Designing an antibody Fv against a carboxymuconolactone decarboxylase family protein

The target is a carboxymuconolactone decarboxylase family protein from Pseudomonadota: MDKSDLVSSSPTLDDVRSVSSVLELYTTSPLLGGLWKRPQLSPRDRSRVTVCALVATGQVAQITHRLNRAMDNGLTKVQVSEAMTQLAFYAGWPKVFSALPTVKDVLEKRAS

The starting Fv, numbered sequentially along each chain: VH: EVKLEESGGGLVQPGGSMKLSCVASGFTDNDAIQNWVRQSPEKGLEWVAEISYEWGIIGTHYAESVKGRFTISRDDSKSSVYLQMNNLRPEDTGIYYCTRELESRKHYWGQGTLVTVSA VL: DIVLTQSPASLAVSLGQRATISCRASESVNYYGTDYFNWFQQKPGQPPKLLIYSASYLQSGVPARFSGSGSGTDFSLNIHPMEEDDIAMYFCQQDKSSVKTFGGGTKLEIK

In silico complex, binder last:
């Protein structure tokens, strides 16, 4: 599998580049795994963004894995709780409520 | 108590085939970047292959010297990564390490398995 | 492939002094503010261990006497003060492209 296997080109590559050179890189490049290597965000902060995006877009099936990874990367139970509260006001209560059983299950199975 | 353990190395004639295995223990199941890296006195460290999983796509990448001959694969039910090596050449001789790069930036390396390609 | 040229191939340094290892890339490993460039240490009989990532960031558990500097194509690893535990092979590595590459290595010894 090479760089071309990772690209979806509904918009043009020029369109992608005009918005974000980093996004264009991941659209055309095998550096997809390199996102987590970028030091501008800590693993914890990058994990927080990822979990919040999954909740906000309703991708509940992916939350167990990513939330566990986020907590391994230093996101605390209190911070998860605060993130859910924050999202209810900005992403909508239905999205957060759909995620709550999954979030609850992860939190109950972890010591911290 | 995190561990990566390679196996499957040995002596093989040029043109032959060999499959290396890497078993991970003590890791939570995650989509770390997983690699094979080889080392020889002549070439030093040489990255061989990578396998990763991102949003529904298994990504694989290979060093030019092994493209078309080597295939990296994974079996998550066995916590294992494999390297199928075909049409082996003397230049492929070396110690083969499996590695895992975590999102937390922790890097793990196995102890290596020796592959010798000689007539 | 991005070729990494490491120098010197061998270096002997007195205890307590500064060791400096250089690595030059055939093309820039910087992409949008990040240098995809790492330093590894390999002690005899052991696999390599990551010391420095993104050119200058110290890996967890690595002593502060190690530091990395440089950007783009020219990079350096510094060890000060030199200690006996630092006797090892050192490798630079880039991971910007689809093909990762390593430098040829530097053997570091006590003078």
């Amino acid at each position: 599998m090479d760089k071309s296997d990772l690209v979806s080109s509904s918009p043009t590559l020029d369109d992608v580049r005009s918005v974000s050179s980093v996004l264009e890189l991941y659209t055309t490049s095998p550096l997809l795994g390199g996102l987590w290597k970028r030091p501008q965000l800590s693993p914890r902060d990058r994990s927080r963004v990822t979990v919040c995006a999954l909740v906000a877009t309703g991708q509940v099936a992916q939350i167990t894995h990513r939330l566990n990874r986020a907590m391994d990367n230093g996101l605390t139970k209190v911070q998860v709780s605060e993130a859910m509260t924050q999202l209810a006001f900005y992403a909508g209560w239905p999205k957060v409520f759909s995620a709550l059983p999954t979030v609850k299950d992860v939190l109950e199975k972890r010591a911290s | 108590e995190v561990k990566l353990e390679e196996s499957g190395g040995g002596l093989v004639q040029p043109g032959g085939s060999m499959k290396l295995s890497c078993v991970a223990s003590g890791f939570t199941d995650n989509d770390a970047i997983q690699n094979w890296v080889r080392q020889s006195p002549e070439k030093g460290l040489e990255w061989v292959a990578e396998i990763s999983y991102e949003w529904g796509i298994i990504g694989t990448h290979y060093a030019e010297s092994v493209k078309g001959r080597f295939t990296i694969s994974r079996d998550d039910s066995k916590s294992s990564v494999y390297l199928q090596m075909n049409n082996l050449r003397p230049e492929d001789t070396g110690i083969y390490y499996c590695t895992r790069e975590l999102e937390s930036r922790k890097h793990y390396w196995g102890q290596g398995t020796l592959v010798t390609v000689s007539a | 492939d991005i070729v990494l040229t490491q120098s010197p191939a061998s270096l002997a340094v007195s205890l307590g002094q500064r060791a400096t290892i250089s690595c030059r890339a055939s093309e820039s490993v910087n992409y949008y503010g990040t240098d995809y460039f790492n330093w590894f240490q390999q002690k005899p009989g052991q696999p390599p261990k990551l010391l420095i990532y993104s050119a200058s960031y110290l890996q967890s558990g690595v002593p502060a006497r190690f530091s990395g500097s440089g950007s783009g194509t020219d990079f350096s690893l510094n060890i000060h003060p030199m200690e006996e535990d630092d006797i090892a092979m050192y490798f630079c590595q880039q991971d910007k492209s689809s093909v990762k590459t390593f430098g040829g290595g530097t053997k570091l010894e006590i003078k």

All structures and outcomes here come from computational prediction, not from an assay.

1. Heavy-chain p.Ser104Val replaces a CDR-H3 serine that grazes target Pro43 and Asn73. Predicted affinity is about unchanged, and the start remains the incumbent. In a shifted pose, valine meets target Lys37 and hydrogen-bonds backbone to backbone with Trp36, but lost salt bridges to Lys37 and Arg66 probably offset this.

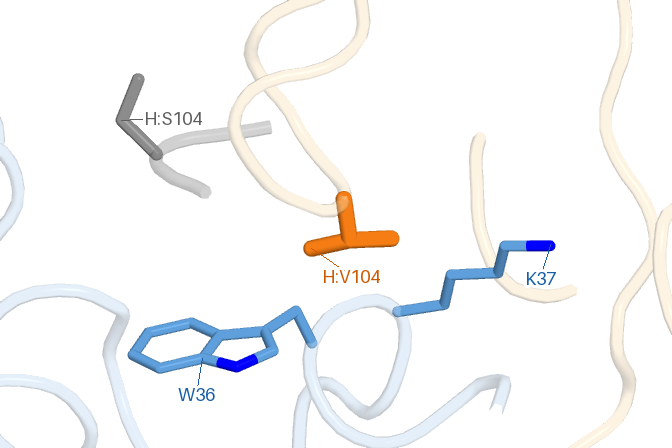
Heavy-chain p.Ser104Val with the old binder laid onto the new pose, the old side chain gray, the new orange, and target Trp36 and Lys37 blue. Throughout, dashed lines are the polar contacts of just the one model drawn; the description keeps to bonds found in a majority of the models.

2. Heavy-chain p.Thr28Ile/p.Asp29Ser/p.Glu103Asp alters two CDR-H1 residues, which skim target Asp72, His65 and Arg69, and a CDR-H3 glutamate salt-bridged to target Arg66 and Arg69. The set is predicted to be tolerated but is not kept. The pose moves, and the shorter Asp103 trades its bridges for contact with target Pro43. Heavy-chain Ser29 and Glu54 now engage target Arg69, perhaps compensating.

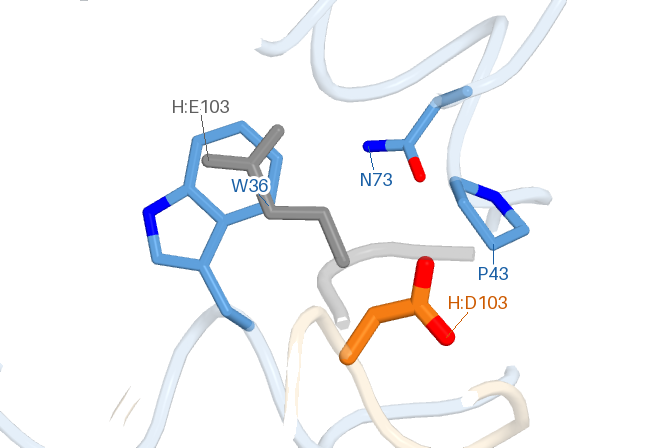
Heavy-chain p.Glu103Asp near target Trp36, Pro43 and Asn73, with the old binder laid onto the new pose.

3. Heavy-chain p.Gly59Leu/light-chain p.Tyr31Leu changes a CDR-H2 glycine with no stable contact and a CDR-L1 tyrosine resting on target Leu25. The modelled interface improves, making this the incumbent. As the Fv resettles, heavy-chain Leu59 reaches target Leu13, and the backbone of light-chain Leu31 hydrogen-bonds to target Arg38. The leucine pairing plausibly buries hydrophobic surface, though neither edit is isolated.

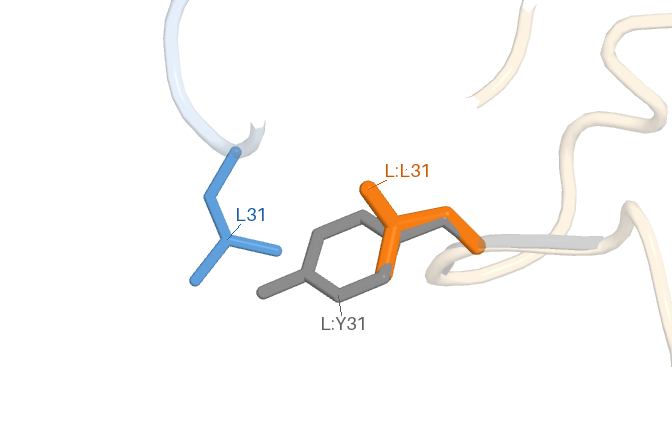
Light-chain p.Tyr31Leu near target Leu31, with the old binder laid onto the new pose.

4. Light-chain p.Tyr36Leu removes a CDR-L1 tyrosine that lies against target Gly34 and Lys37 and hydrogen-bonds to Arg38 and the Gly34 backbone. Predicted affinity holds level, and the incumbent stays. Leucine retains only the Lys37 contact, so those hydrogen bonds seem dispensable or are balanced by new CDR-H2 contacts.

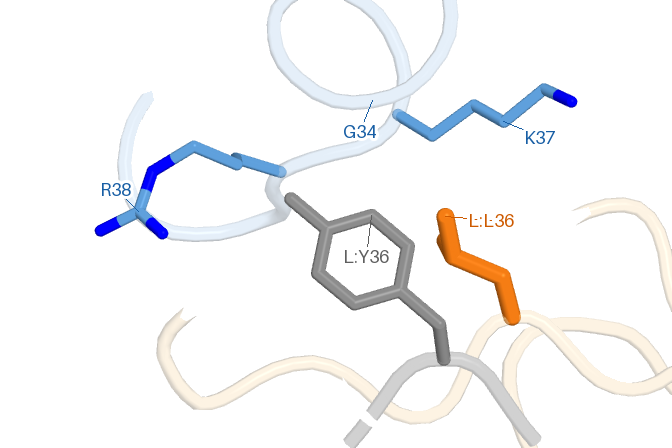
Light-chain p.Tyr36Leu beside target Gly34, Lys37 and Arg38.

5. Heavy-chain p.Ala32His enlarges a CDR-H1 alanine that just reaches target Arg69. This design is predicted to bind better and becomes the incumbent. The imidazole lies against Arg69, heavy-chain Thr28 gains a hydrogen bond to that arginine, and heavy-chain Asp29 no longer sits close to the like-charged target Asp72. Better coverage of the arginine and less repulsion probably both help.

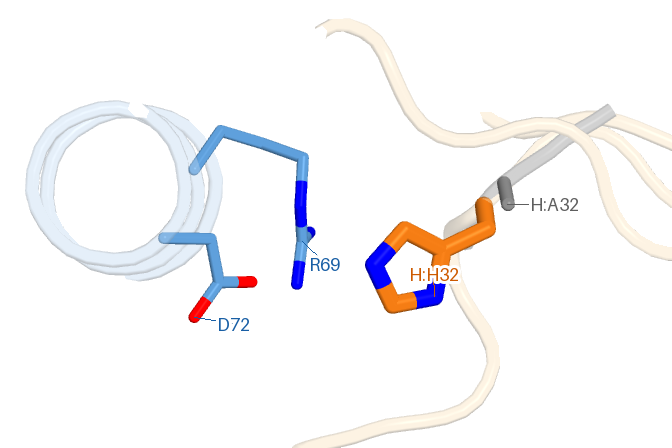
Heavy-chain p.Ala32His beside target Arg69 and Asp72.

6. Heavy-chain p.Glu103Leu takes out a glutamate that now leans on target Trp36, salt-bridges Arg66 and hydrogen-bonds to Asn73. Predicted affinity is lower, so the edit is dropped. Leucine touches target Trp36 and Arg69 but makes no polar bonds, and heavy-chain His32 loses its hold on Arg69. This basic patch apparently prefers an acid.

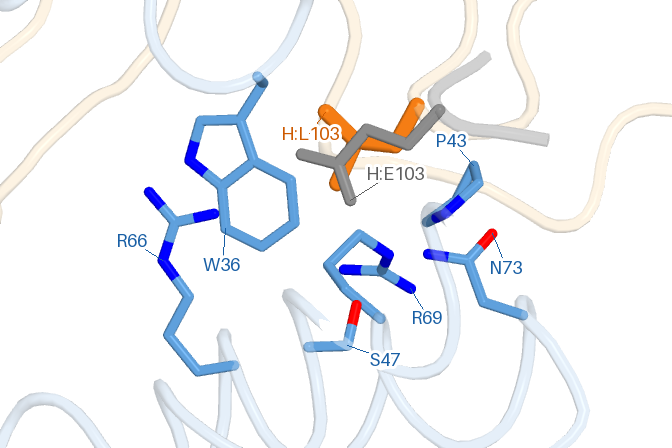
Heavy-chain p.Glu103Leu among target Trp36, Arg66, Arg69 and Asn73.

7. Light-chain p.Leu31Phe replaces a leucine that engages target Arg38 through its backbone. The edit is predicted to be tolerated, without displacing the incumbent. Phenylalanine preserves that hydrogen bond and adds contact with target Leu31, seemingly too little to matter alone.

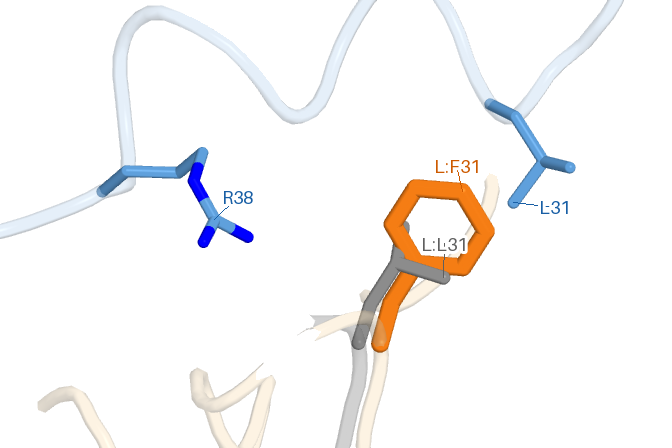
Light-chain p.Leu31Phe beside target Leu31 and Arg38.

8. Heavy-chain p.Asp31Glu/p.Leu59Gly/light-chain p.Leu31Tyr lengthens an aspartate lying against target His65 and reverses design 3, removing one leucine that brushes target Leu13 and Thr27 and another bonded to Arg38. The modelled interface deteriorates sharply, and the incumbent stands. Heavy-chain Glu31 only skims target Arg69, and CDR-H2 loses backbone hydrogen bonds to His65 and Gln62, although light-chain Tyr31 meets target Pro30 and Leu31. A loosened heavy-chain grip is the likely cause, but no single edit can be blamed.

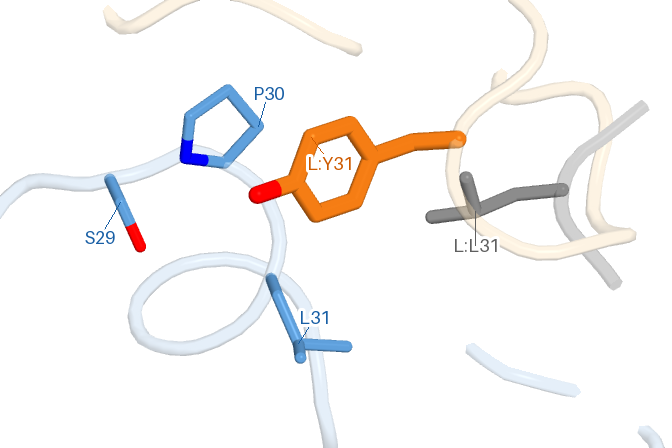
Light-chain p.Leu31Tyr near target Ser29, Pro30 and Leu31.

9. Light-chain p.Ser54Leu alters a CDR-L2 serine at the fringe of target Lys37 and Pro39. Predicted binding is essentially the same, and the serine stays. Leucine settles against Pro39, a loop contact that appears to be worth little.

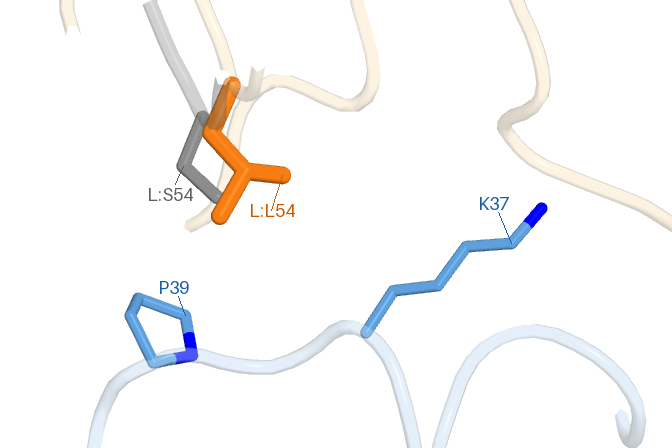
Light-chain p.Ser54Leu beside target Lys37 and Pro39.

10. Heavy-chain p.Arg105Trp replaces a CDR-H3 arginine in glancing contact with target Lys37. It is predicted to be damaging and is discarded. The indole covers target Arg38, Pro39 and Pro43, but heavy-chain Thr28 and Asp29 lose their bonds to Arg69. Accommodating the ring may pull CDR-H1 off more valuable contacts.

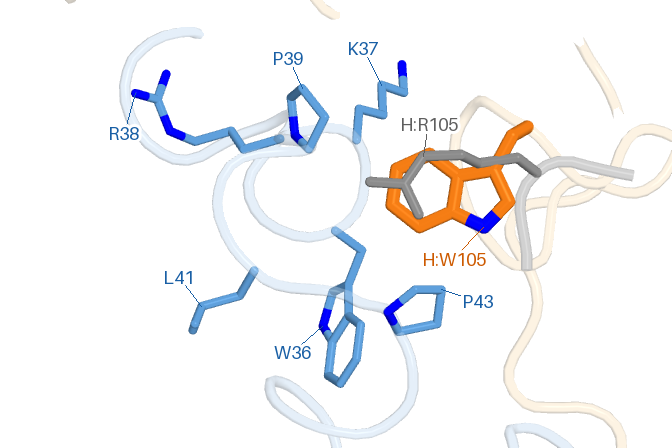
Heavy-chain p.Arg105Trp beside target Lys37, Arg38, Pro39 and Pro43.

11. Light-chain p.Asn30Asp/p.Leu31Phe/p.Tyr36Leu changes a CDR-L1 asparagine with no lasting contact, the leucine bonded to target Arg38, and the tyrosine spanning target Gly34, Lys37 and Arg38. Predicted affinity is higher, and this becomes the incumbent. Light-chain Phe31 now spreads across target Leu31, Gly34 and Arg38, Leu36 rests on Lys37, and Asp30 still makes no steady contact. Heavy-chain His32 also gains a hydrogen bond to target Asp72. Phe31 and Leu36 were each neutral alone, so the smaller leucine may make room for the ring, though Asp30 could contribute too.

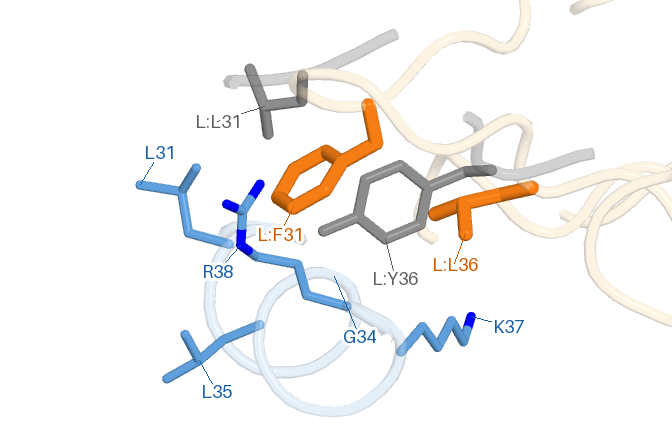
Light-chain p.Tyr36Leu/p.Leu31Phe against target Leu31, Gly34, Lys37 and Arg38.

12. Heavy-chain p.Tyr53Thr/light-chain p.Phe31Arg removes a CDR-H2 tyrosine that holds target His65 by contact and a backbone hydrogen bond, along with the ring over target Leu31, Gly34 and Arg38. The design is predicted to bind far worse and is rejected. The pose shifts, heavy-chain Thr53 finds no stable partner, and light-chain Arg31 hydrogen-bonds to the target backbone at Pro30 and Gly33. Such bonds probably cannot replace the lost aromatic packing, but the edits cannot be separated.

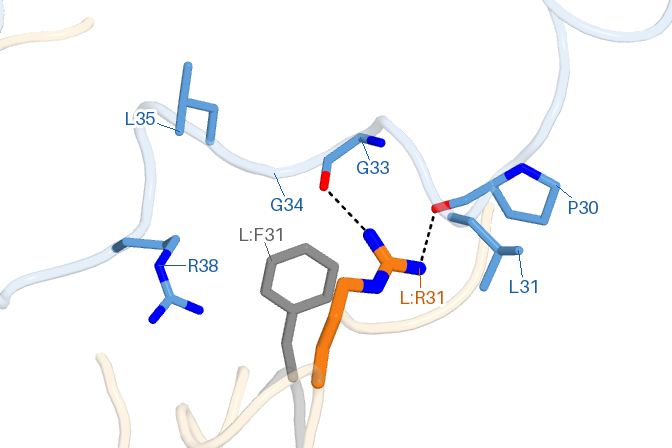
Light-chain p.Phe31Arg near target Pro30, Leu31, Gly33, Gly34 and Arg38.

13. Heavy-chain p.Ser104Leu revisits the serine that lightly touches target Pro43 and Asn73. Predicted affinity is much lower, so serine is retained. Leucine contacts target Lys37, Pro39 and Pro43, while heavy-chain Asp29 and His32 lose their bonds to Arg69. Since valine was tolerated earlier with a shift in pose, leucine may be too bulky for the present arrangement.

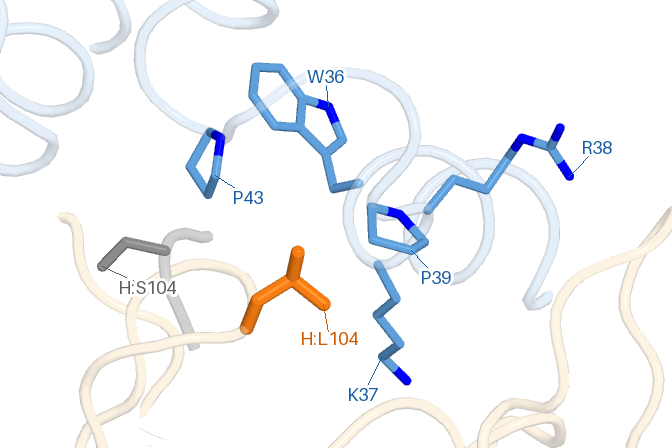
Heavy-chain p.Ser104Leu near target Lys37, Pro39 and Pro43, with the old binder laid onto the new pose.

14. Heavy-chain p.Tyr53Pro/p.Trp55Phe/light-chain p.Tyr57Val changes the tyrosine on target His65, a CDR-H2 tryptophan spanning target Thr27 and Leu32, and a CDR-L2 tyrosine grazing target Pro39. Together they are predicted to be severely damaging, and none is kept. Proline still touches His65 but, lacking an amide hydrogen, may be unable to sustain the backbone bond, which disappears. Phenylalanine reaches only Leu32, and valine makes no stable contact. Any of these losses could contribute.

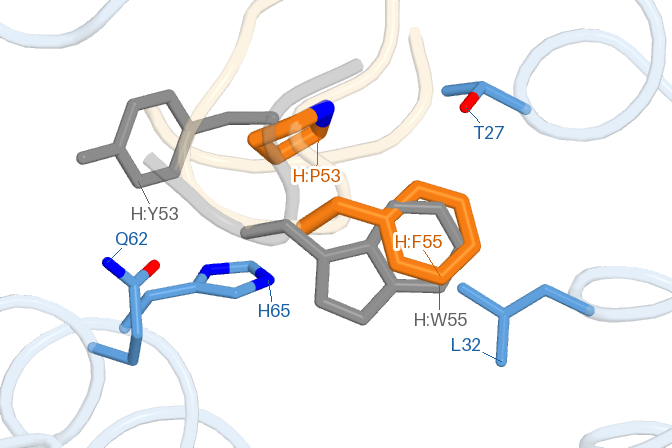
Heavy-chain p.Trp55Phe/p.Tyr53Pro near target Thr27, Leu32, Gln62 and His65.

15. Light-chain p.Leu36Phe replaces the leucine resting on target Lys37. The modelled interface deteriorates greatly, and the incumbent holds. The ring adds contact with target Gly34, but the heavy chain loses its hydrogen bond from Thr28 to Arg110 and that from His32 to Asp72. Tyrosine was acceptable here beside light-chain Leu31, so the trouble may be crowding with Phe31, or a ring without tyrosine's hydroxyl.

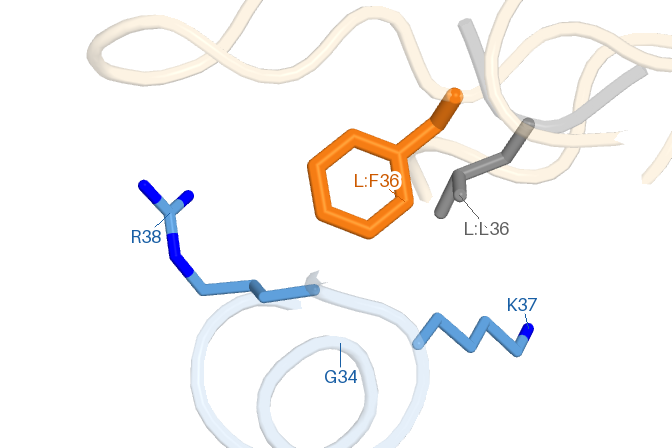
Light-chain p.Leu36Phe beside target Gly34, Lys37 and Arg38.

The best overall is design 11, predicted with a confident interface to bind far better than the start. It carries heavy-chain p.Ala32His/p.Gly59Leu and light-chain p.Asn30Asp/p.Tyr31Phe/p.Tyr36Leu: VH: EVKLEESGGGLVQPGGSMKLSCVASGFTDNDHIQNWVRQSPEKGLEWVAEISYEWGIILTHYAESVKGRFTISRDDSKSSVYLQMNNLRPEDTGIYYCTRELESRKHYWGQGTLVTVSA VL: DIVLTQSPASLAVSLGQRATISCRASESVDFYGTDLFNWFQQKPGQPPKLLIYSASYLQSGVPARFSGSGSGTDFSLNIHPMEEDDIAMYFCQQDKSSVKTFGGGTKLEIK

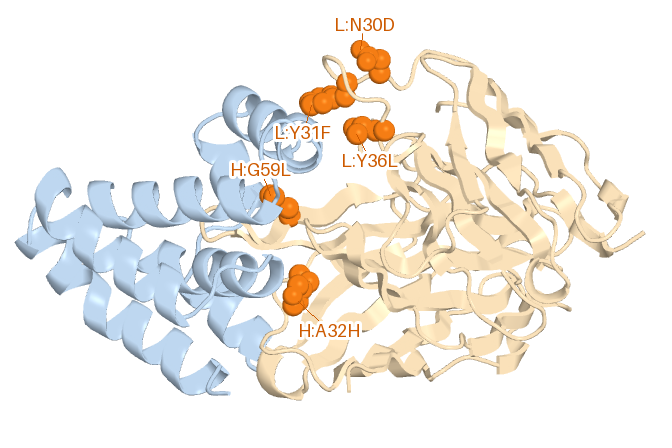
The final complex, with the target pale blue, the binder pale orange, and side chains that differ from the start as orange spheres.

The predictions favor polar and acidic partners for the target helix bearing His65, Arg66, Arg69 and Asp72: heavy-chain His32 for Arg69 and Asp72, Asp29 for Arg69, and Glu54 and Glu103 for Arg66. They also favor keeping heavy-chain Tyr53 on target His65, Trp55 on Thr27 and Leu32, and Leu59 on Leu13, although these were edited only in combinations. On the light chain, they favor Phe31 over target Leu31, Gly34 and Arg38, paired with a compact Leu36 at target Lys37, which light-chain Asp95 salt-bridges.

They argue against a hydrophobe at heavy-chain 103, large hydrophobes at heavy-chain 104 or 105, and phenylalanine at both light-chain 31 and 36. Extra contact around target Pro39 and Pro43 brings no predicted gain, and is best avoided when it costs the bonds to Arg69.